Target: lipocalin-like domain-containing protein from Methylococcaceae

Target sequence: MKRFSTLAGIALLAGLSAGTAAADVYLKDASEIVGTWQLETVSSSLKGPRIEENRTWEFRPDGVIVTSGYNRHLKMNDVHEWKYQIVDGKISADDPGRPGKTIDYAVQEKTADSMILRGGIEGFYFFKKR

Starting minibinder sequence: MTELEKFKKALKNMKKELKKFLKSEEFKKQKNDKELQAAVDEAFRSIEVLQAASEEDFKNYKKEIEKLKDKDPDFYEELMKQLKKHQ

The two are predicted to dock like this:
């Protein structure tokens, strides 16, 4: 698709799988993350500079993530539904930029009210439970 | 120019192209396409995260990209083509 060649290239970067580390939290099933979470920041590293996000991720027990909030790149509010499963202890969600492929998120850390996901090319997503 | 500098230059140019796409009539015709909206959001987020990468982060990225040669060679070829194109 030539009209989206740059978008396709960028979507390829987002589609890289998160590696698995021995210290990762292994999710048994979706019940461990069901609920409404605020994505507060993202970063290239656990201790590096953080980019502020103001979005909500709701993990539903029926295998859908609902992401919503202000999309600062499109300057509008949006809502998107992602199909997801727990695969090999990780969150495997359909990649909107690559039909038939997934974006995998490993769980770096998790408490009752917070979690850090590692996805894409080792991007860190910092969540608080609402 | 170091490999990291070439990588970040490619990211800058890809971001510029994506911004041009958002202003194009082709994108405006698709303003209600939820999948496209999500793909654009993920693409920009990925670029911004990668632009903030340290040398150490970049070494990890190279390792993940090298794994693609065996795991998904068509994806690897397209990714390398896009990175080269925008350097």
């Amino acid at each position: 698709m030539k009209r989206f060649s740059t978008l396709a290239g960028i979507a390829l970067l987002a589609g890289l799988s998160a590696g698995t580390a021995a210290a990762d939290v292994y999710l048994k099933d979706a019940s461990e993350i069901v609920g409404t979470w605020q994505l507060e920041t993202v970063s290239s590293s656990l201790k590096g500079p953080r980019i502020e996000e103001n979005r909500t991720w709701e993990f539903r027990p029926d295998g859908v993530i609902v992401t919503s909030g202000y999309n600062r790149h499109l300057k509008m509010n949006d809502v998107h539904e992602w199909k997801y499963q727990i695969v090999d202890g990780k969150i495997s969600a359909d990649d909107p930029g690559r039909p038939g492929k997934t974006i995998d998120y490993a769980v770096q850390e998790k408490t009752a009210d917070s979690m850090i996901l590692r996805g894409g090319i080792e991007g860190f997503y910092f969540f608080k439970k609402r | 120019m170091t490999e990291l500098e070439k990588f970040k230059k490619a990211l800058k140019n890809m971001k510029k192209e994506l911004k041009k796409f958002l202003k194009s009539e082709e994108f405006k015709k698709q303003k209600n396409d939820k999948e496209l909206q999500a793909a654009v959001d993920e693409a920009f987020r990925s670029i911004e995260v990668l632009q903030a990468a340290s040398e150490e982060d970049f070494k990890n990225y190279k390792k993940e990209i090298e794994k693609l040669k065996d795991k998904d060679p068509d994806f690897y070829e397209e990714l390398m083509k896009q990175l080269k194109k925008h350097q």

All structures here are predicted, and every binding outcome is computed from them rather than measured.

## Trial 1: E35P+Q37E

E35P+Q37E, in binder helix 3, leaves predicted binding about the same, so the starting design remains the current lead. Position 35 only grazes target P96 with either side chain. E37 keeps the contact with target L74 and adds M76 and H80, but its negative charge sits near target D78, which may offset the gain.

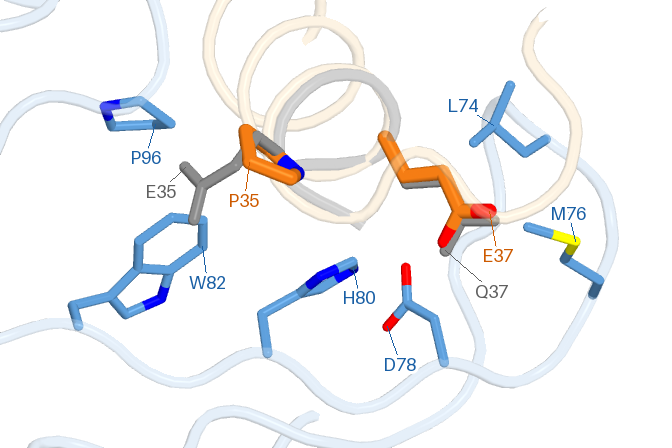
E35P+Q37E near target L74, D78, H80 and P96, with old side chains gray, new ones orange and target residues blue. These views use one predicted model apiece and draw its polar contacts as dashes; the description keeps to bonds found in a majority of the models.

## Trial 2: L50K

L50K, in helix 3, is predicted to strengthen binding and joins the current lead. The leucine rests against target L13 and I121. Lysine still lies against L13, hydrogen bonds to its backbone and forms a salt bridge with target E122. A long aliphatic stem with a charged tip probably suits this partly nonpolar, partly acidic site.

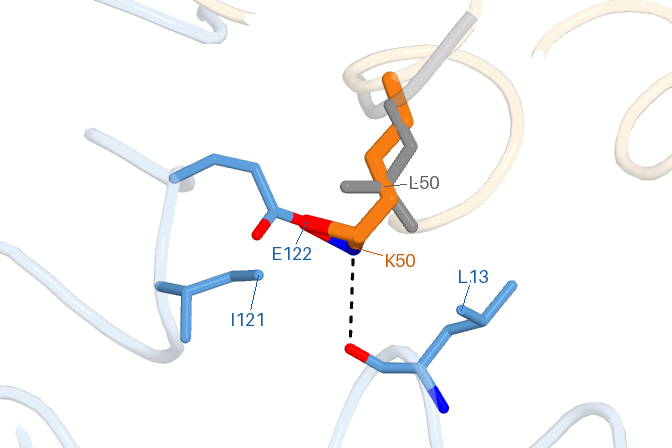
L50K with target L13, I121 and E122.

## Trial 3: D33G+K34D

D33G+K34D, where a loop enters helix 3, is predicted to weaken binding greatly and is dropped. Glycine gives up the salt bridge from D33 to target R3, while D34 gains a backbone hydrogen bond with target H80. The lost charge pair or a looser loop could be responsible, but the mutations are not tested separately.

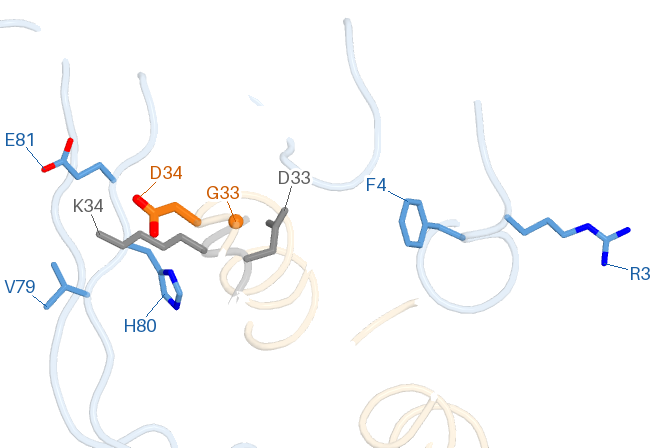
D33G+K34D with target R3, V79 and H80.

## Trial 4: M14F+E48H

Predicted binding falls sharply with M14F+E48H, and neither mutation is kept. In the current lead, M14 in helix 1 nestles against target I10 and L13, while E48 in helix 3 pairs with target R72 and hydrogen bonds to H73. The variant cannot be placed reliably on the target, so its contacts are unknown. Crowding and loss of the acid are both plausible causes.

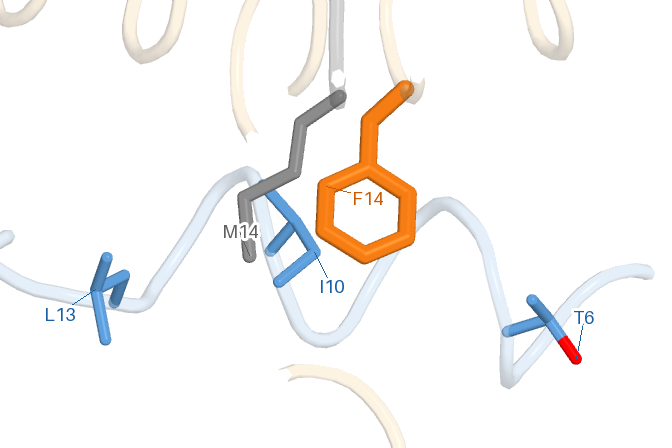
M14F with target T6, I10 and L13.

## Trial 5: K34S+F75K

K34S+F75K is predicted to weaken binding substantially and is discarded. F75 in helix 5 covers target L12, G15, L16 and R98, whereas K34 only skims target V79 and H80. Neither replacement holds a stable contact, and the binder shifts. Putting a charge where an aromatic ring meets a mostly nonpolar patch is a likely cause, though K34S may contribute.

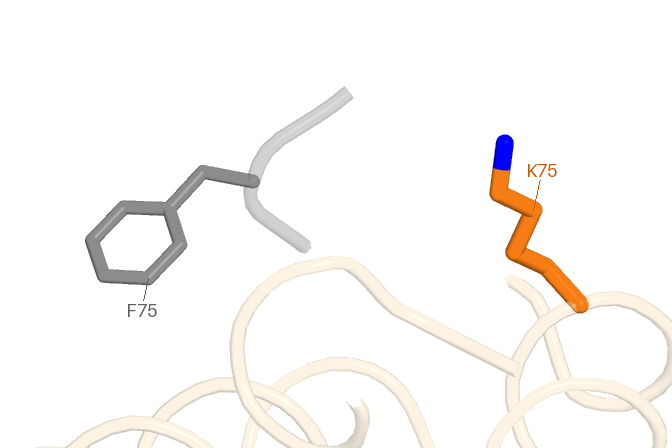
F75K, with the old binder overlaid on the new pose and no target residue near enough to draw.

## Trial 6: E64H

E64H, in helix 4, makes little difference to predicted binding and is not adopted. Glutamate leans on target I121, and histidine only brushes it, suggesting that this contact contributes little.

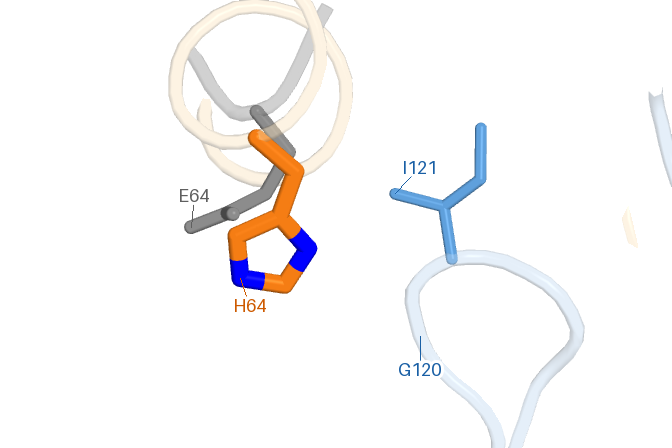
E64H with target G120 and I121.

## Trial 7: Q37I+I47V

The helix 3 pair Q37I+I47V is predicted to weaken binding, so the current lead stands. I37 retains target L74 but also brings a nonpolar group against D78. The shorter V47 hardly reaches target I10, which isoleucine contacts fully, and binder V40 loses target L74. Looser hydrophobic packing may explain the result.

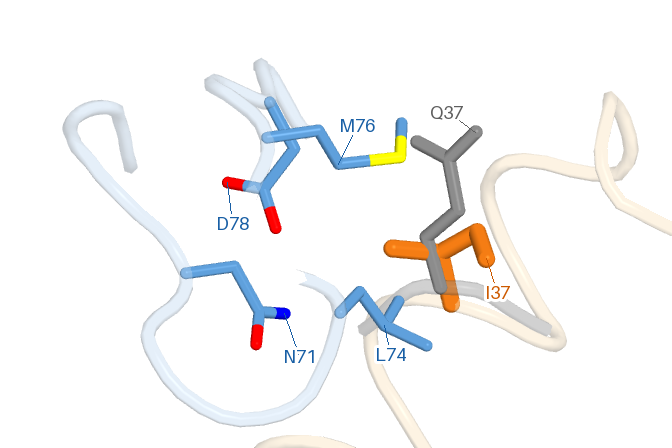
Q37I with target L74, M76 and D78.

## Trial 8: R45L

R45L, midway along helix 3, weakens predicted binding and is set aside. Arginine lies against target V42 and Y125 and forms a salt bridge with E53, despite the nearby target R55. Leucine contacts target V42, E53 and I121, and binder D41 loses its salt bridge to R55. A hydrophobic side chain seems poorly matched to these charged surroundings.

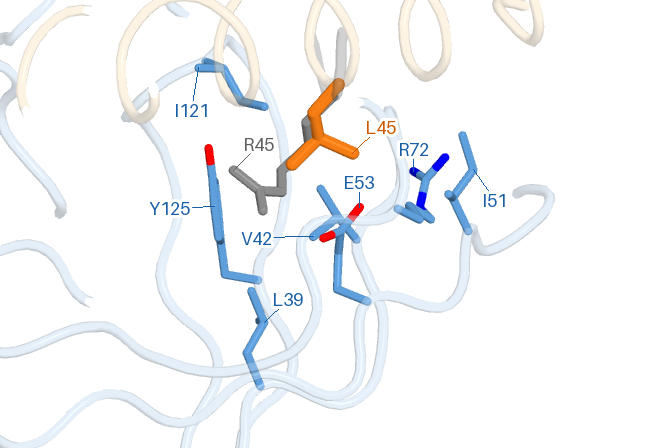
R45L with target V42, E53, I121 and Y125.

## Trial 9: E42N+V49I

E42N+V49I, in helix 3, is predicted to strengthen binding, and both mutations carry forward. E42 rests on target A14, while N42 lightly touches A14, W82, P96 and I103. I49 keeps target V42 and S44 and trades S43 for E122. Binder S46 also gains target L13. Removing a charge, filling more space or both may help.

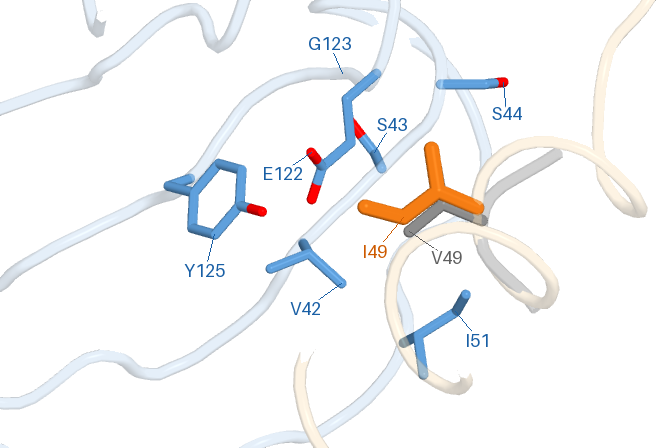
V49I with target V42, S43, S44 and E122.

## Trial 10: A39T+A52Q

With A39T+A52Q, also in helix 3, predicted binding strengthens, and the pair enters the current lead. T39 exchanges alanine's contact with target P96 for G97, hydrogen bonding to its backbone. Q52 reaches target I51 in place of a backbone hydrogen bond to S44. Both larger side chains appear to fit the neighboring target loops, and neither can be credited alone.

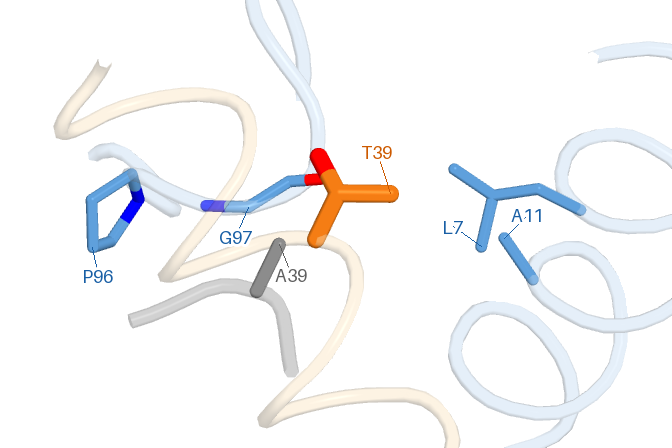
A39T with target P96 and G97.

## Trial 11: D57E+E64A

D57E+E64A, in helix 4, is predicted to leave binding essentially unchanged and is not kept. Either acid at position 57 hydrogen bonds to target S44, and position 64 stays at the fringe of target L16 and S17. The useful chemistry appears to be preserved.

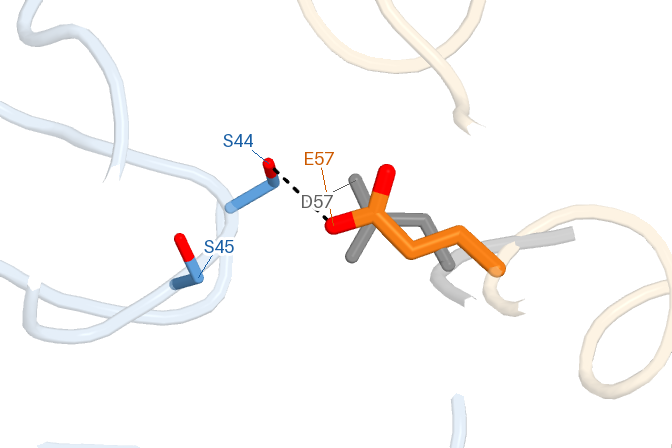
D57E with target S44 and S45.

## Trial 12: R45W

R45W is predicted to weaken binding severely and is rejected. In the current lead, R45 now lies along target I121, forms a salt bridge with E122 and hydrogen bonds to Y125. Tryptophan keeps I121 and Y125, adds target V42 and H73, and bonds to the E122 backbone, but forms no salt bridge. Despite these contacts, its rigid bulk may fit poorly among polar neighbors.

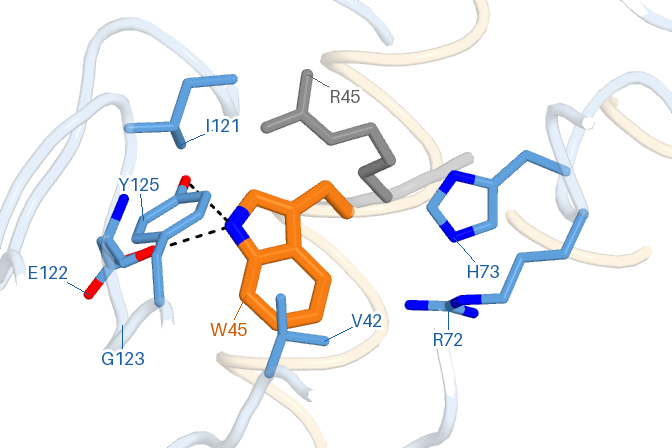
R45W with target V42, H73, I121, E122 and Y125.

## Trial 13: I49L

I49L causes a large drop in predicted binding, so isoleucine stays. Leucine meets the same target S43, S44 and E122 and adds I51, so the local contacts do not explain the loss. Elsewhere, binder R45 loses its hydrogen bond to target Y125, and helix 1 loses contacts with target T6 and L13. The different branching may subtly alter how the binder sits.

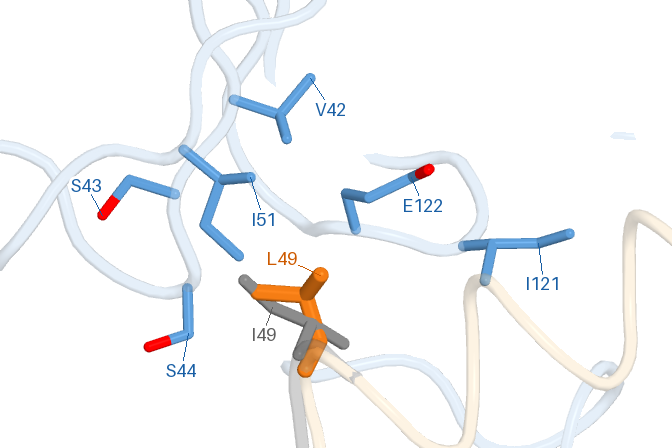
I49L with target S43, S44, I51 and E122.

## Trial 14: Q37L+E64D

Predicted binding holds roughly steady with Q37L+E64D, and the current lead is unchanged. Leucine contacts target L74 as glutamine does, while D64, like E64, scarcely reaches target L16 and S17. The amide at position 37 seems dispensable.

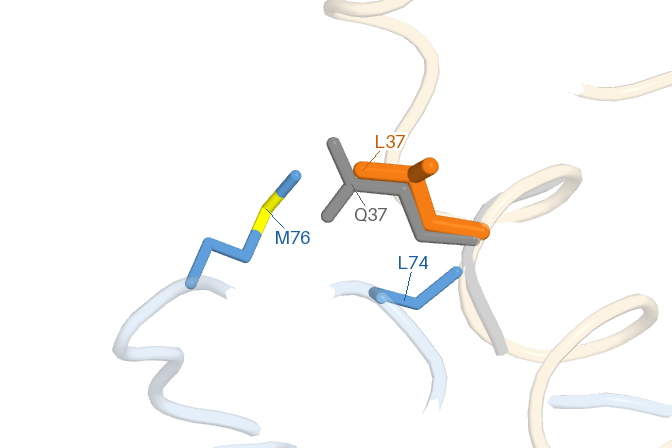
Q37L with target L74 and M76.

## Trial 15: N42A+R45S

N42A+R45S has little effect on predicted binding and is not carried forward. A42 touches target P96 but loses asparagine's hydrogen bond to D95. S45 touches target E122 without arginine's salt bridge or its bond to Y125. New contacts, including a hydrogen bond from binder D41 to target H73, may compensate. Arginine is thus replaceable by a small polar residue, at least alongside A42.

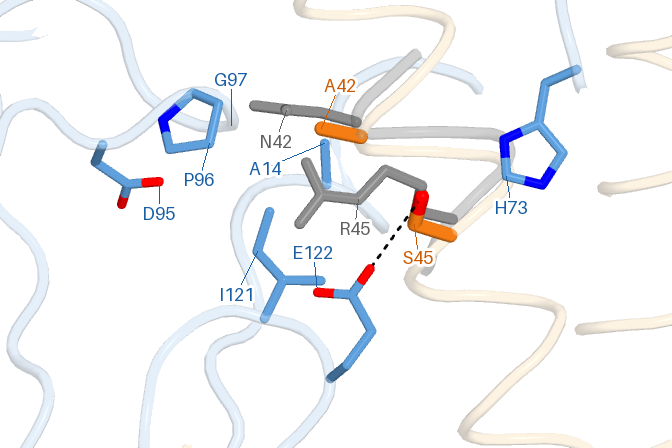
N42A+R45S with target A14, D95, P96 and E122.

## Trial 16: E48F

E48F is predicted to weaken binding drastically, so glutamate is retained. E48 contacts target I51, forms a salt bridge with R72 and hydrogen bonds to H73, although target E53 is close. Phenylalanine can make neither polar link, and the variant has no dependable modelled placement. Together with trial 4, this suggests that E48 anchors the binder.

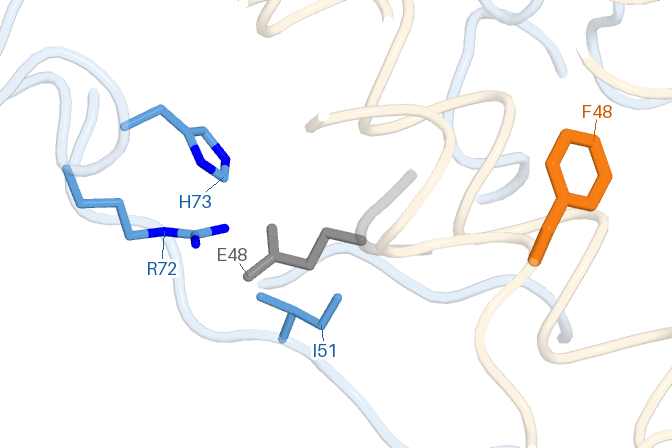
E48F overlaid on the earlier design's pose, with target I51, R72 and H73.

## Trial 17: R45W+S46F

The adjacent mutations R45W+S46F greatly weaken predicted binding and are dropped. W45 sits against target V42, E53 and H73, without arginine's polar links to E122 and Y125. F46 contacts target L13 and I121 but loses serine's hydrogen bond to the L13 backbone. Since R45W alone already carries a large penalty, the effect of S46F is unclear.

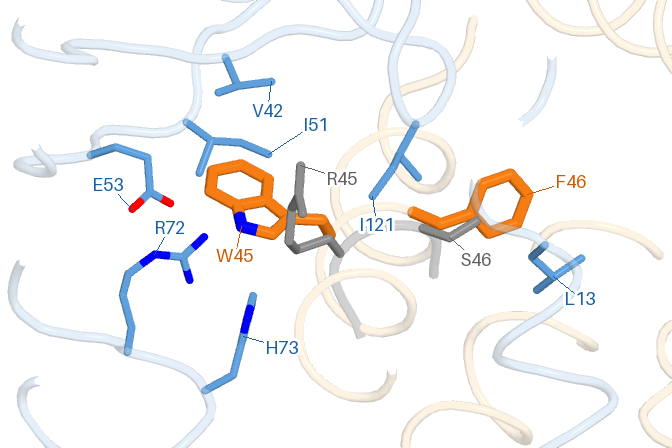
R45W+S46F with target L13, V42, E53, H73 and I121.

## Trial 18: E26R

E26R, in helix 2, is predicted to be about neutral for binding and is not adopted. Both side chains lie against target F4, so the contact probably depends on their aliphatic stems more than their charge.

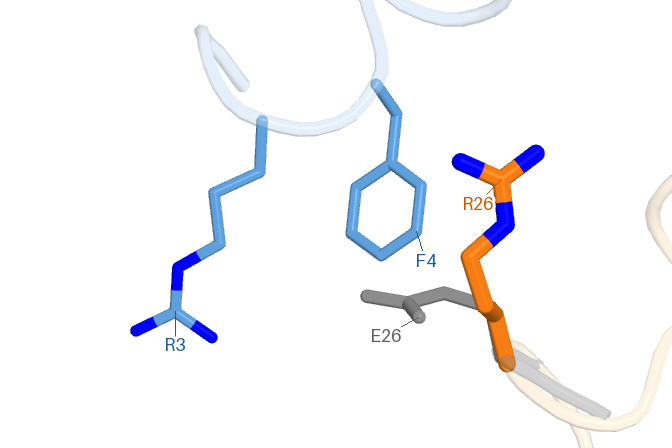
E26R with target R3 and F4.

## Trial 19: N42F+Y61F

N42F+Y61F is predicted to weaken binding and is discarded. F42 contacts target P96 and I121 but cannot hydrogen bond to D95. F61 in helix 4 settles on target A14 and L16, where tyrosine only grazes L16 and S44. The binder shifts, T39 loses its bond to target G97, and R45 nears the like charges of target R55 and R72 while pairing with E53. The bulk of F42 may drive this, though it is not tested alone.

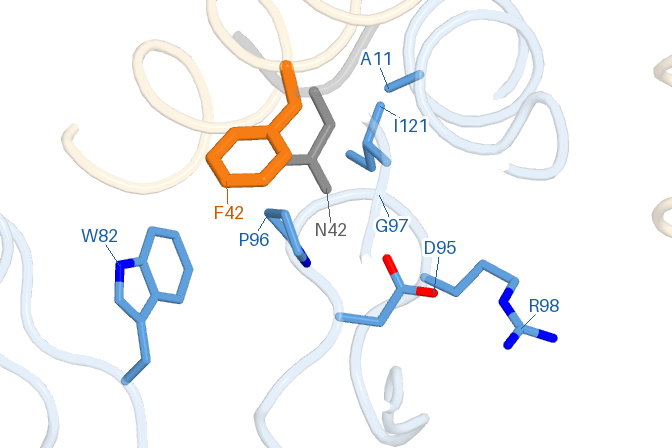
N42F with target D95, P96, G97 and I121.

## Final design

The best design overall is A39T+E42N+V49I+L50K+A52Q. It has a confidently modelled interface and is predicted to bind far more strongly than the start.

Final sequence: MTELEKFKKALKNMKKELKKFLKSEEFKKQKNDKELQATVDNAFRSIEIKQQASEEDFKNYKKEIEKLKDKDPDFYEELMKQLKKHQ

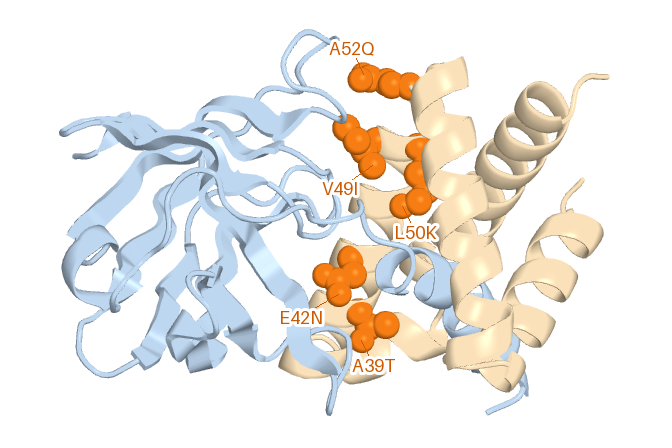
The final complex, with the target pale blue, the binder pale orange and side chains that differ from the start as orange spheres.

## What the target wants

The predictions favor an interface built around binder helix 3. Glutamate at 48 engages target R72 and H73, lysine at 50 reaches the backbone around target L13 and L16, and isoleucine at 49 fits beside target S43, S44 and E122. Position 45 favors a polar residue: arginine, or serine when paired with A42. T39, N42 and Q52 also suit the site, although they, like I49, are introduced only in pairs.

On the flanks, the models place nonpolar binder residues such as M14, F21, I47 and F75 against the target's hydrophobic stretch from F4 to G15. Binder positions 26 and 64 are tolerant, and 57 accepts either acid.

The predictions disfavor leucine or tryptophan at 45, phenylalanine at 48 and leucine at 49. With less certainty, because the evidence comes from paired mutations, they also argue against a charge at 75, an aromatic ring at 42, a shorter side chain at 47 and glycine at 33.